User: The target is an ArsR family transcriptional regulator from Actinomycetes: MASTESSVADLLLHPVRWRIVQVLQGRELTTAQLRGLLTDVAPATLYRQIATLVHAELVHVVRERKVRGAVERTYALRDEDGFIGEEEAGGLDREQHRHLFRMFTEHLRLDFERYLERANADPAADAVSYRQAALNLSGAELSALAEEMSRVLEPYLDLEAAPDRGRVVLTTILMPDD
The starting antibody Fv, numbered sequentially along each chain, is: VH: QVQLQESGPGLVKPSETLSLTCTVSGGSISSSGSLWGWIRQPPGKGLEWIGSISYSGSTAYNPSLKSRVTISVDTSKNQFSLKMNSMTAADTAVYYCARALLIIRLKKVFFMHFLLYYWGQGTLVTVSS VL: QSALTQPPSVSGAPGQRVAISCTGSSARFFFGSSIHWYQQLPRTAPKLLIYGSKKRPSGVPDRFSGSQSGTSASLVITGLQPEDEADYFCQSYNNFNRRFVFGTGTKVTVL

Folding the sequences together gives this model.
């Protein structure tokens, strides 16, 4: 994989590629569906970035179908881990963390803006919630909390998309505060 | 390719201090985000993680050893070191240094974690009078 | 608690299939953890065999495979060869206490 020498971090620390990966989490999407979720991205740019992710084997084609003579492709994330960062670096540096966090929060903001643009959006009826807690924890208590949160989520992580299931994104940010 | 080599004495007297150095070649110990670790294996037994250090000097230690272990980094020599006080016969083991790499999972849950990817060849340390 | 439990030993004849389990506390396999596998031949350093639960580094034969589900992970060796006789360890990392945890180890014997 050519990106092994160019690192998975370089592939993912790109605004459009990051968004493609995020919208594919837990589901399969066609090119048309990806265009509908990323309307601010020019189509030519979107197609090029999808191709880049497919070439790097972070995304793959799960299905091709003929629909009225045209080929419809469906994409999904590959089910495997990769390295992030350079092989010699072993991780992300401070500037890469700043860039990742900026992209992470901007994706969250753009997703909420898309929700608000729906004609039938009703935050109260749709159970939109804003929560932040400041906690005073030892290292052991922090580990225990993380393990308990994982247990709570576990039954839901393997559920597949279905007509009677809505997509819900739970985002968690845990960082030191002084 | 990154290579690691342990160096130090192979014999330590009881109650004395073990001092080992890991020399890194083919890469920089100053790489941000990386972890550098020490692991030991008593004869005929399993692997025991001793501790790790980041390029910036931030350490984490096995709680069972924390009171007598110090790990340090010397970026100018591209080395990191282990110091273990109050050695006993139970501390006789092969000592390995290693470099951890960061891995990301994307599909169902986004998360990152470390694995010990590059290992030194190990050096036997015997604690004996 | 830092236990990743493995069977102490497994055995098989050449050509057979063996499987090694690695079991931890139920929550440790989610939220910042994957299982990695190491092969340790006699009197050598551990060598990475499987990472990210199922991916093989370059040079590892495809008869080695890994999987992870819920609270457990598995290493499978198909077509067992005499040179596969070694100790096998699983390993995880806990982001919150920055701790590396090794499994108890499994000796594979080729009959």
């Amino acid at each position: 994989m050519a990106s092994t020498e160019s690192s998975v971090a370089d592939l993912l620390l790109h605004p459009v590629r990051w968004r493609i990966v995020q919208v594919l989490q837990g589901r399969e999407l066609t090119t048309a569906q990806l265009r509908g979720l990323l309307t601010d991205v020019a189509p030519a740019t979107l197609y090029r970035q999808i191709a880049t992710l497919v070439h790097a084997e972070l995304v793959h084609v799960v299905r091709e179908r003929k629909v009225r003579g045209a080929v419809e492709r469906t994409y999904a994330l590959r089910d495997e881990d990769g390295f992030i960062g350079e092989e010699e670096a072993g991780g992300l540096d401070r500037e890469q963390h700043r860039h990742l966090f900026r992209m992470f929060t901007e994706h969250l903001r753009l997703d909420f803006e898309r929700y608000l643009e729906r004609a039938n959006a009703d935050p109260a009826a749709d159970a939109v919630s804003y929560r932040q807690a400041a906690l005073n924890l030892s290292g052991a208590e922090l580990s225990a909390l993380a393990e308990e949160m994982s247990r709570v989520l576990e039954p839901y992580l393997d559920l597949e998309a279905a007509p009677d299931r809505g997509r819900v994104v739970l985002t968690t940010i845990l960082m030191p505060d002084d | 390719q990154v290579q690691l080599q342990e160096s130090g004495p192979g014999l330590v007297k009881p109650s004395e201090t073990l001092s080992l150095t890991c020399t890194v070649s083919g890469g920089s110990i100053s790489s941000s985000g990386s972890l550098w670790g020490w692991i030991r294996q008593p004869p005929g037994k399993g692997l025991e993680w001793i501790g790790s250090i980041s390029y910036s000097g931030s350490t984490a230690y096995n709680p069972s050893l924390k009171s007598r272990v110090t790990i340090s980094v010397d970026t100018s020599k591209n080395q990191f070191s282990l110091k273990m006080n109050s050695m006993t016969a139970a501390d006789t083991a092969v000592y390995y240094c290693a470099r951890a790499l960061l891995i990301i999972r994307l599909k169902k849950v986004f998360f990152m974690h470390f694995l010990l990817y590059y290992w030194g060849q190990g050096t036997l340390v015997t604690v004996s009078s | 608690q830092s236990a990743l439990t493995q069977p102490p030993s497994v055995s098989g004849a050449p050509g057979q299939r063996v499987a090694i389990s690695c079991t931890g506390s139920s929550a440790r396999f989610f939220f910042g953890s994957s299982i990695h596998w190491y092969q340790q031949l006699p009197r050598t350093a551990p060598k990475l065999l499987i990472y990210g639960s199922k991916k093989r580094p370059s040079g590892v034969p495809d008869r080695f495979s890994g999987s992870q589900s819920g609270t457990s992970a598995s290493l499978v060796i198909t077509g067992l060869q005499p040179e596969d006789e070694a100790d096998y360890f699983c390993q995880s990392y806990n982001n919150f206490n920055r701790r590396f945890v090794f499994g108890t180890g499994t000796k594979v014997t080729v009959l």

Advisor: All structures and binding effects here are a model's predictions, presumably reasonable but not measured.

User: What do heavy-chain R99K and L102K do?

Advisor: Predicted binding is much weaker. In the parent's CDR-H3, Arg99 hydrogen-bonds to the backbone of target Glu87 and Glu88, while Leu102 rests against target Ile84 and Gly91. The variant has no reliable pose; lysine may suit that nonpolar spot poorly.

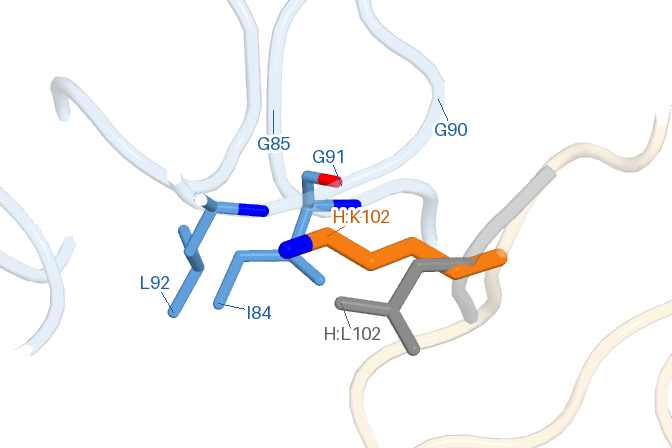
Heavy-chain L102K overlaid near target Ile84 and Gly91, with the old side chain gray, the new orange and the target blue. Each close-up shows one of several predicted models, with close polar atoms joined by dashes; the discussion ignores those that don't recur across predictions.

User: And heavy-chain L101H with F114Y?

Advisor: The pair is predicted to be very helpful and becomes the parent. His101 keeps leucine's contact with target Phe83 and trades Glu87 for Gly90, while Tyr114, like phenylalanine, only grazes Gly90. Heavy-chain Ser34 and Leu115 gain packing too, suggesting a snugger fit, though neither mutation can take sole credit.

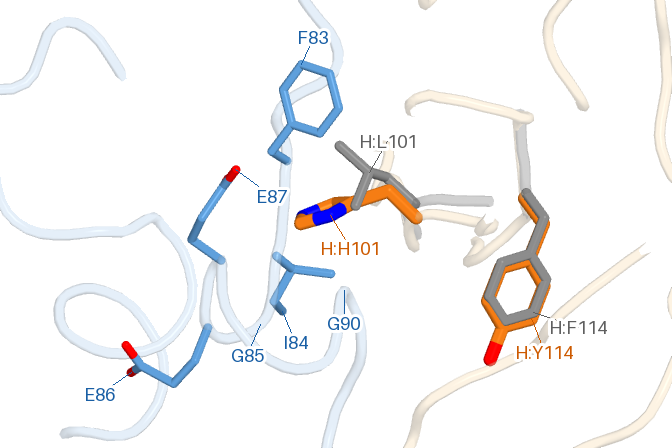
Heavy-chain L101H and F114Y with target Phe83, Glu87 and Gly90.

User: What about heavy-chain F111I and light-chain F31L?

Advisor: Predicted binding is weaker. Neither residue at 111 steadily touches the target. In CDR-L1, Leu31 adds target Ser150 and Leu157 to phenylalanine's Leu153 contact, but heavy-chain Ser31 and Ser34 lose target Ala89, and His101 loses Phe83. Those losses may outweigh the gain.

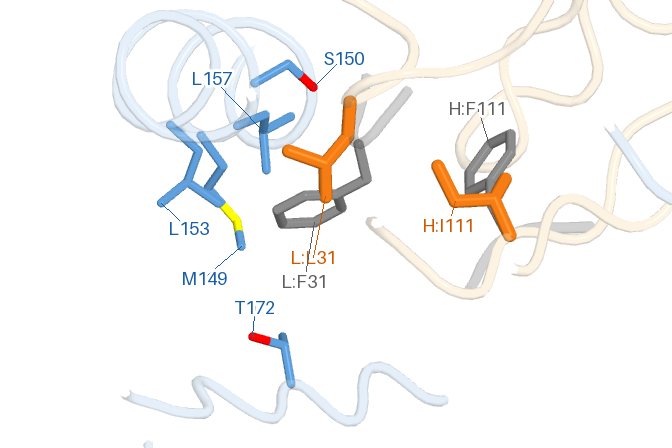
Light-chain F31L and heavy-chain F111I, with target Ser150, Leu153 and Leu157.

User: Heavy-chain L102Y with light-chain F30Y?

Advisor: These are predicted to be very harmful, leaving no dependable pose. The parent's Leu102 nestles against target Ile84, Gly91 and Leu92, where tyrosine may be too bulky. Phe30 lies along target Ala146, Met149 and Ser150, so an added hydroxyl could also interfere.

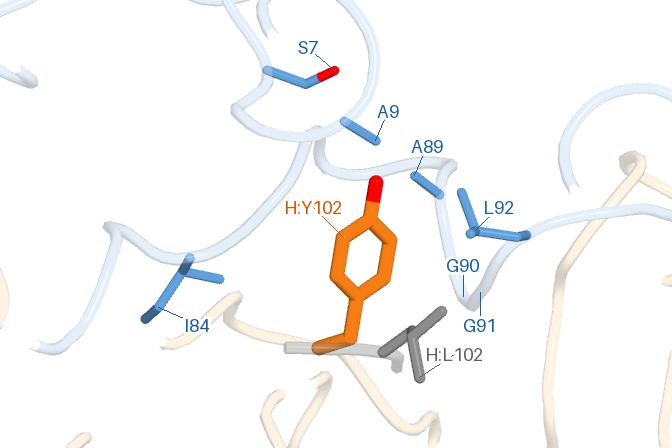
Heavy-chain L102Y near target Ile84, Gly91 and Leu92.

User: How do heavy-chain H113I and light-chain S26L fare?

Advisor: Predicted binding is far weaker. Isoleucine cannot make His113's hydrogen bond to target Asp81, and Leu26, replacing a serine with no steady contact, merely brushes target Glu154. Heavy-chain Arg99 also loses its bond to target Glu87.

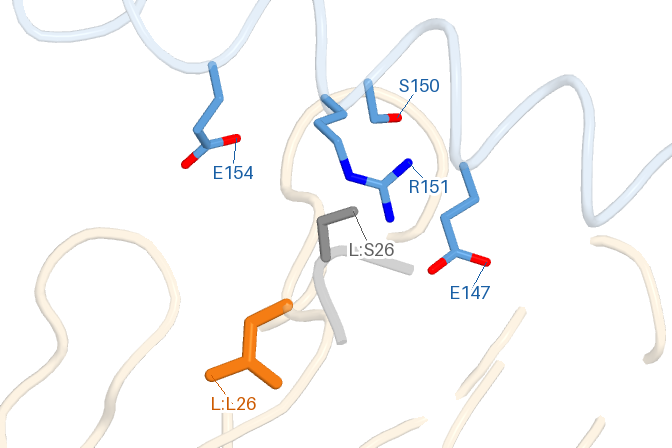
Light-chain S26L near target Ser150 and Glu154.

User: Heavy-chain S32R and K108Q?

Advisor: Together they are predicted to be very harmful, and the pose becomes uncertain. Glutamine lacks the charge for Lys108's salt bridge to target Asp158. In CDR-H1, Ser32 sits against target Asp93, where arginine offers a complementary charge but may lack room.

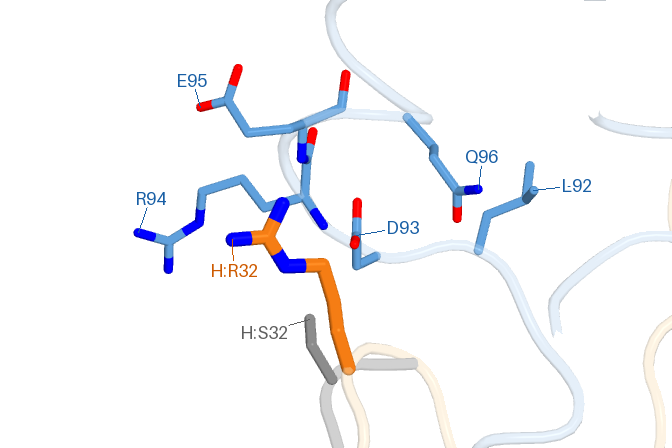
Heavy-chain S32R overlaid near target Asp93 and Arg94.

User: What happens with heavy-chain S28D and light-chain Y51K?

Advisor: Predicted binding is much weaker. Framework Lys51 keeps tyrosine's contact with target Phe83 and adds a salt bridge to Glu86, yet heavy-chain Leu115 loses Phe83 and His113 loses Asp81. Asp28 gives up serine's faint touch on target Glu88, possibly through charge repulsion.

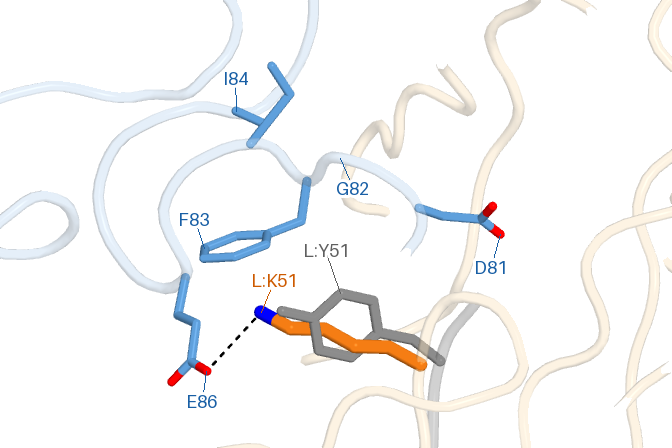
Light-chain Y51K with target Phe83 and Glu86.

User: Heavy-chain L102S plus light-chain A27F?

Advisor: This round is predicted to be very harmful. Ser102 keeps the backbone hydrogen bonds to target Ile84 and Gly90 but loses leucine's packing, suggesting that the nonpolar side chain matters. Neither Ala27 nor Phe27 makes steady contact.

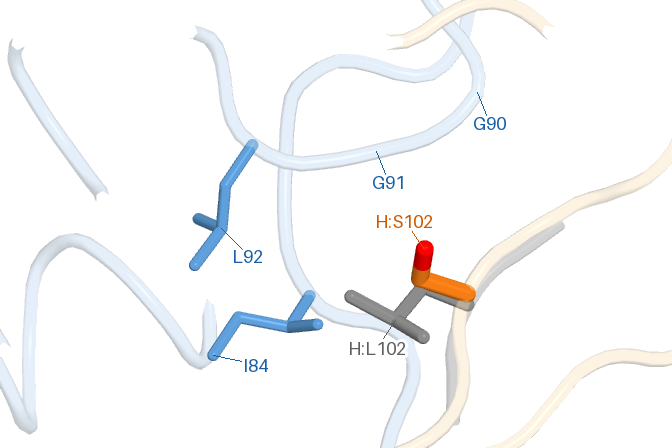
Heavy-chain L102S with target Ile84, Gly90 and Leu92.

User: And heavy-chain R99N with light-chain G32W?

Advisor: Predicted binding is far weaker. Where glycine only skims target Leu157, Trp32 spreads over Ser150, Leu153, Glu154 and Leu157. However, the short Asn99 loses arginine's hydrogen bonds to the backbone of target Glu87, Glu88 and Ala89, plausibly the greater cost.

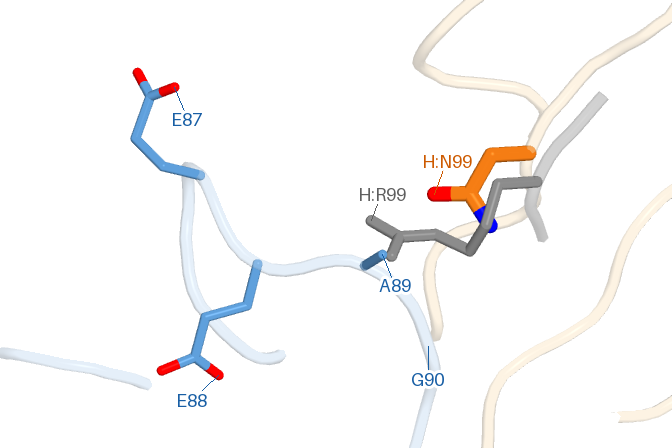
Heavy-chain R99N near target Glu87, Glu88 and Ala89.

User: What about heavy-chain V109I with light-chain F31L?

Advisor: Predicted binding is stronger, making this the new parent. Ile109 keeps valine's contact with target Leu157, and Leu31 shifts from target Leu153 to Ser150. Heavy-chain Tyr117 and light-chain Pro57 newly reach target Thr4 and Glu5. F31L also appears in the weaker F111I pair, so its partner seems to matter.

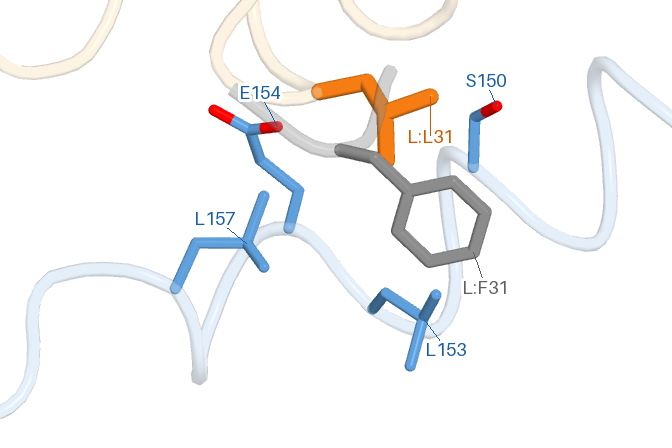
Light-chain F31L near target Ser150 and Leu153, with the old binder overlaid on the new pose.

User: Heavy-chain L106V and light-chain F30V?

Advisor: They are predicted to be very harmful. Val106 retains target Leu12 and Gln25 and adds Val21, while Val30 grazes target Ser150, replacing a phenylalanine without steady contact in this parent. These local changes explain little, though heavy-chain contacts with target Glu87 and Ala89 are lost elsewhere.

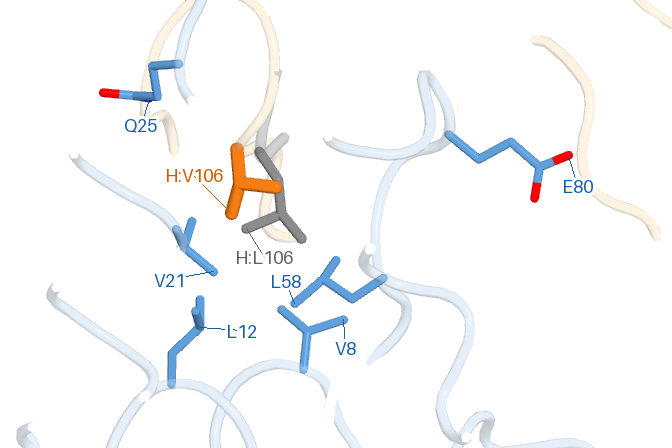
Heavy-chain L106V with target Leu12, Val21 and Gln25.

User: How about heavy-chain F110W and Y118Q?

Advisor: Predicted binding is much weaker. Trp110 turns phenylalanine's light touch into packing on target Trp18, Val21, Gln22 and Gln25. But Gln118 loses tyrosine's contact with target Thr4 and hydrogen bond to Glu87, and light-chain contacts with target Glu5 vanish, perhaps releasing the target's N-terminus.

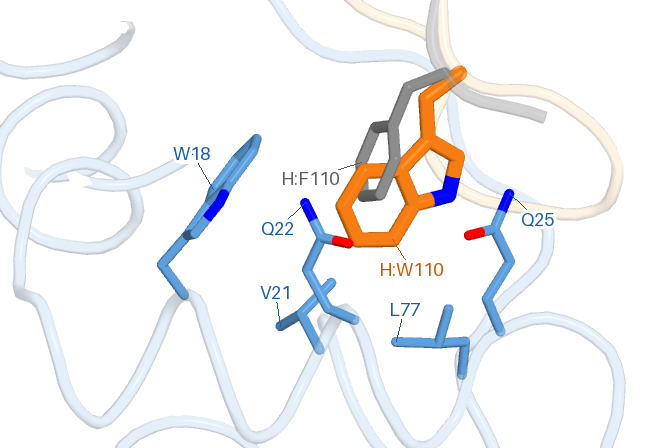
Heavy-chain F110W with target Trp18, Val21, Gln22 and Gln25.

User: Heavy-chain K108M with light-chain G52I?

Advisor: The combination is predicted to be very harmful. Neutral Met108 loses the salt bridge to target Asp158. In CDR-L2, Ile52 presses on target Gly82 where glycine only brushes Asp81, and that bulk may explain why the pose shifts.

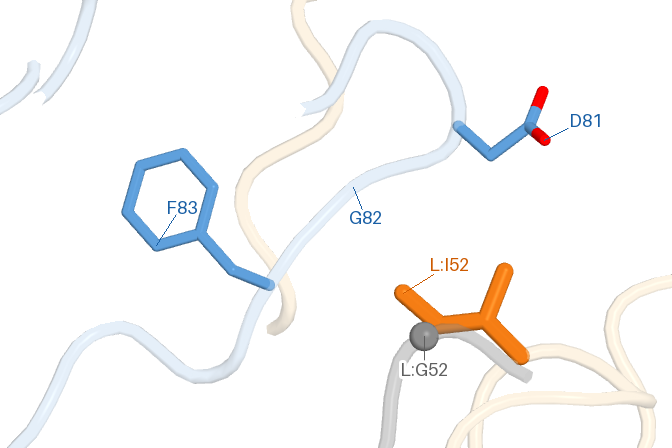
Light-chain G52I near target Asp81, Gly82 and Phe83.

User: And heavy-chain S34F with light-chain N97H?

Advisor: Predicted binding is far weaker, with no trustworthy pose. The parent's small Ser34 sits against target Ala89, where a ring may not fit. Asn97, in CDR-L3, hardly contacts target Ser143, so its role is unclear.

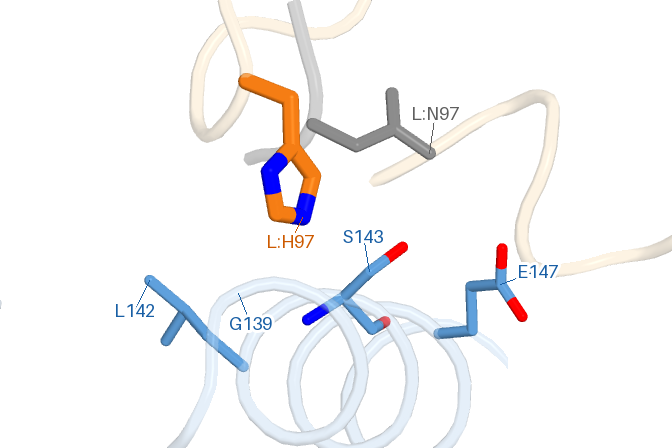
Light-chain N97H near target Leu142 and Ser143.

User: What do heavy-chain S34Y and A100L do?

Advisor: They are predicted to be very harmful, again without a reliable pose. Ser34 touches target Ala89, and Ala100 skims Ala89 and Gly90, so enlarging both probably crowds this loop.

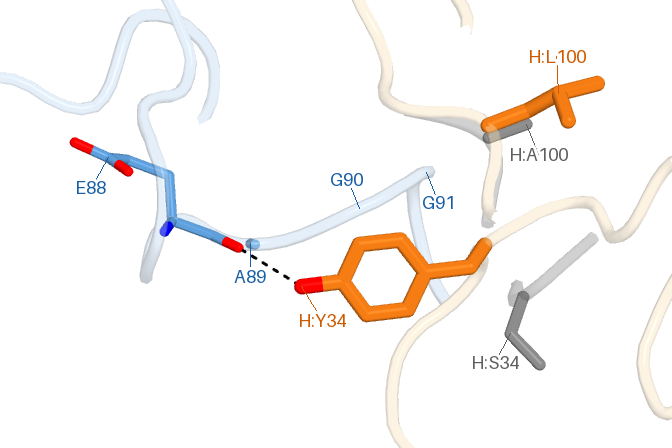
Heavy-chain S34Y and A100L near target Ala89 and Gly90.

User: Heavy-chain R105L and light-chain F96L?

Advisor: Predicted binding is much weaker. Leu105 still touches target Asp81 but lacks arginine's complementary charge. Leu96 keeps target Ala146 and trades Leu174 for Leu142. Heavy-chain Ile103 also loses target Asp81, though these contacts do not single out a cause.

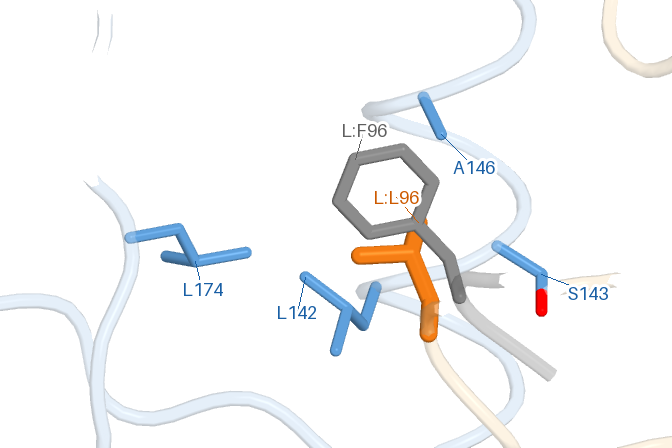
Light-chain F96L with target Leu142, Ala146 and Leu174.

User: What about heavy-chain H101L with L102N?

Advisor: The pair is predicted to be very harmful, and no clear pose emerges. It removes the histidine against target Phe83 and Gly90 and puts polar asparagine beside Ile84 and Leu92. The starting design holds a pose with Leu101, making Asn102 the likelier cause.

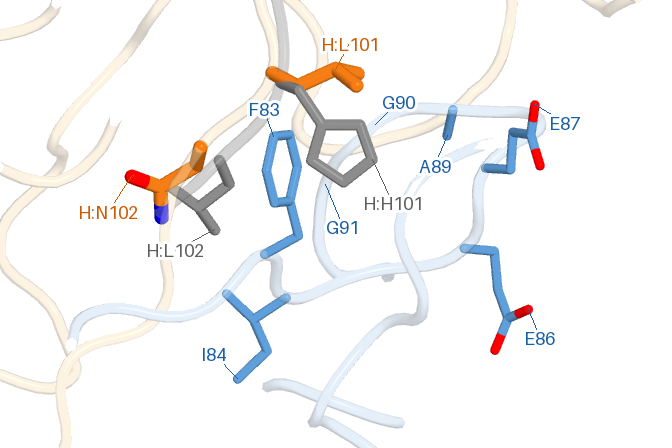
Heavy-chain L102N and H101L overlaid near target Phe83, Ile84 and Gly90.

User: Which design is best overall, and what does this target want?

Advisor: The best carries heavy-chain L101H, V109I and F114Y with light-chain F31L. Its predicted binding is much stronger than the start's, with a moderately confident interface: VH: QVQLQESGPGLVKPSETLSLTCTVSGGSISSSGSLWGWIRQPPGKGLEWIGSISYSGSTAYNPSLKSRVTISVDTSKNQFSLKMNSMTAADTAVYYCARAHLIIRLKKIFFMHYLLYYWGQGTLVTVSS VL: QSALTQPPSVSGAPGQRVAISCTGSSARFFLGSSIHWYQQLPRTAPKLLIYGSKKRPSGVPDRFSGSQSGTSASLVITGLQPEDEADYFCQSYNNFNRRFVFGTGTKVTVL

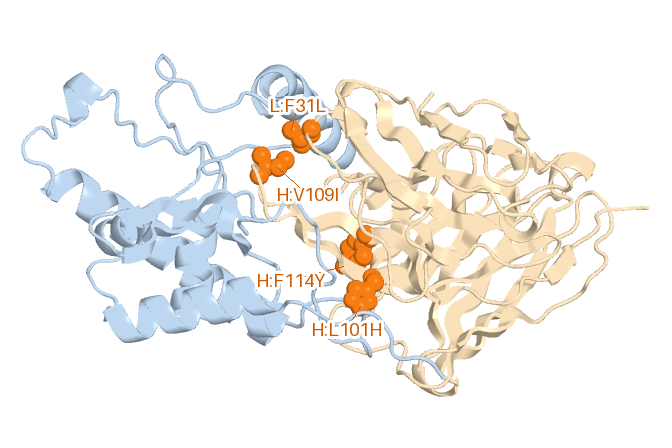
The final complex, with the target pale blue, the binder pale orange and mutated side chains as orange spheres.

The predictions favor a CDR-H3 that follows the target's loop from Asp81 to Leu92, with backbone hydrogen bonds and nonpolar packing from heavy-chain Leu102 and Ile104. Heavy-chain His101, Leu115 and Tyr117 and light-chain Tyr51 surround target Phe83. Hydrophobic heavy-chain Leu106 and Ile109 cover target Leu12 and Leu157, and light-chain Phe96 covers Ala146 and Leu174.

Around that core, they favor positive charges and hydrogen-bond donors: heavy-chain Arg99 for the backbone of target Glu87 and Glu88, heavy-chain Tyr118 for Glu87, heavy-chain Lys108 for Asp158, and light-chain Lys54 and Lys55 for Asp79 and Glu80.

Since mutations come in pairs, individual preferences remain inferences. The predictions disfavor replacing heavy-chain Leu102 with polar or bulky residues, neutralizing Lys108, putting rings at heavy-chain position 34, and gaining outlying contacts at the expense of the grip on the target's loop.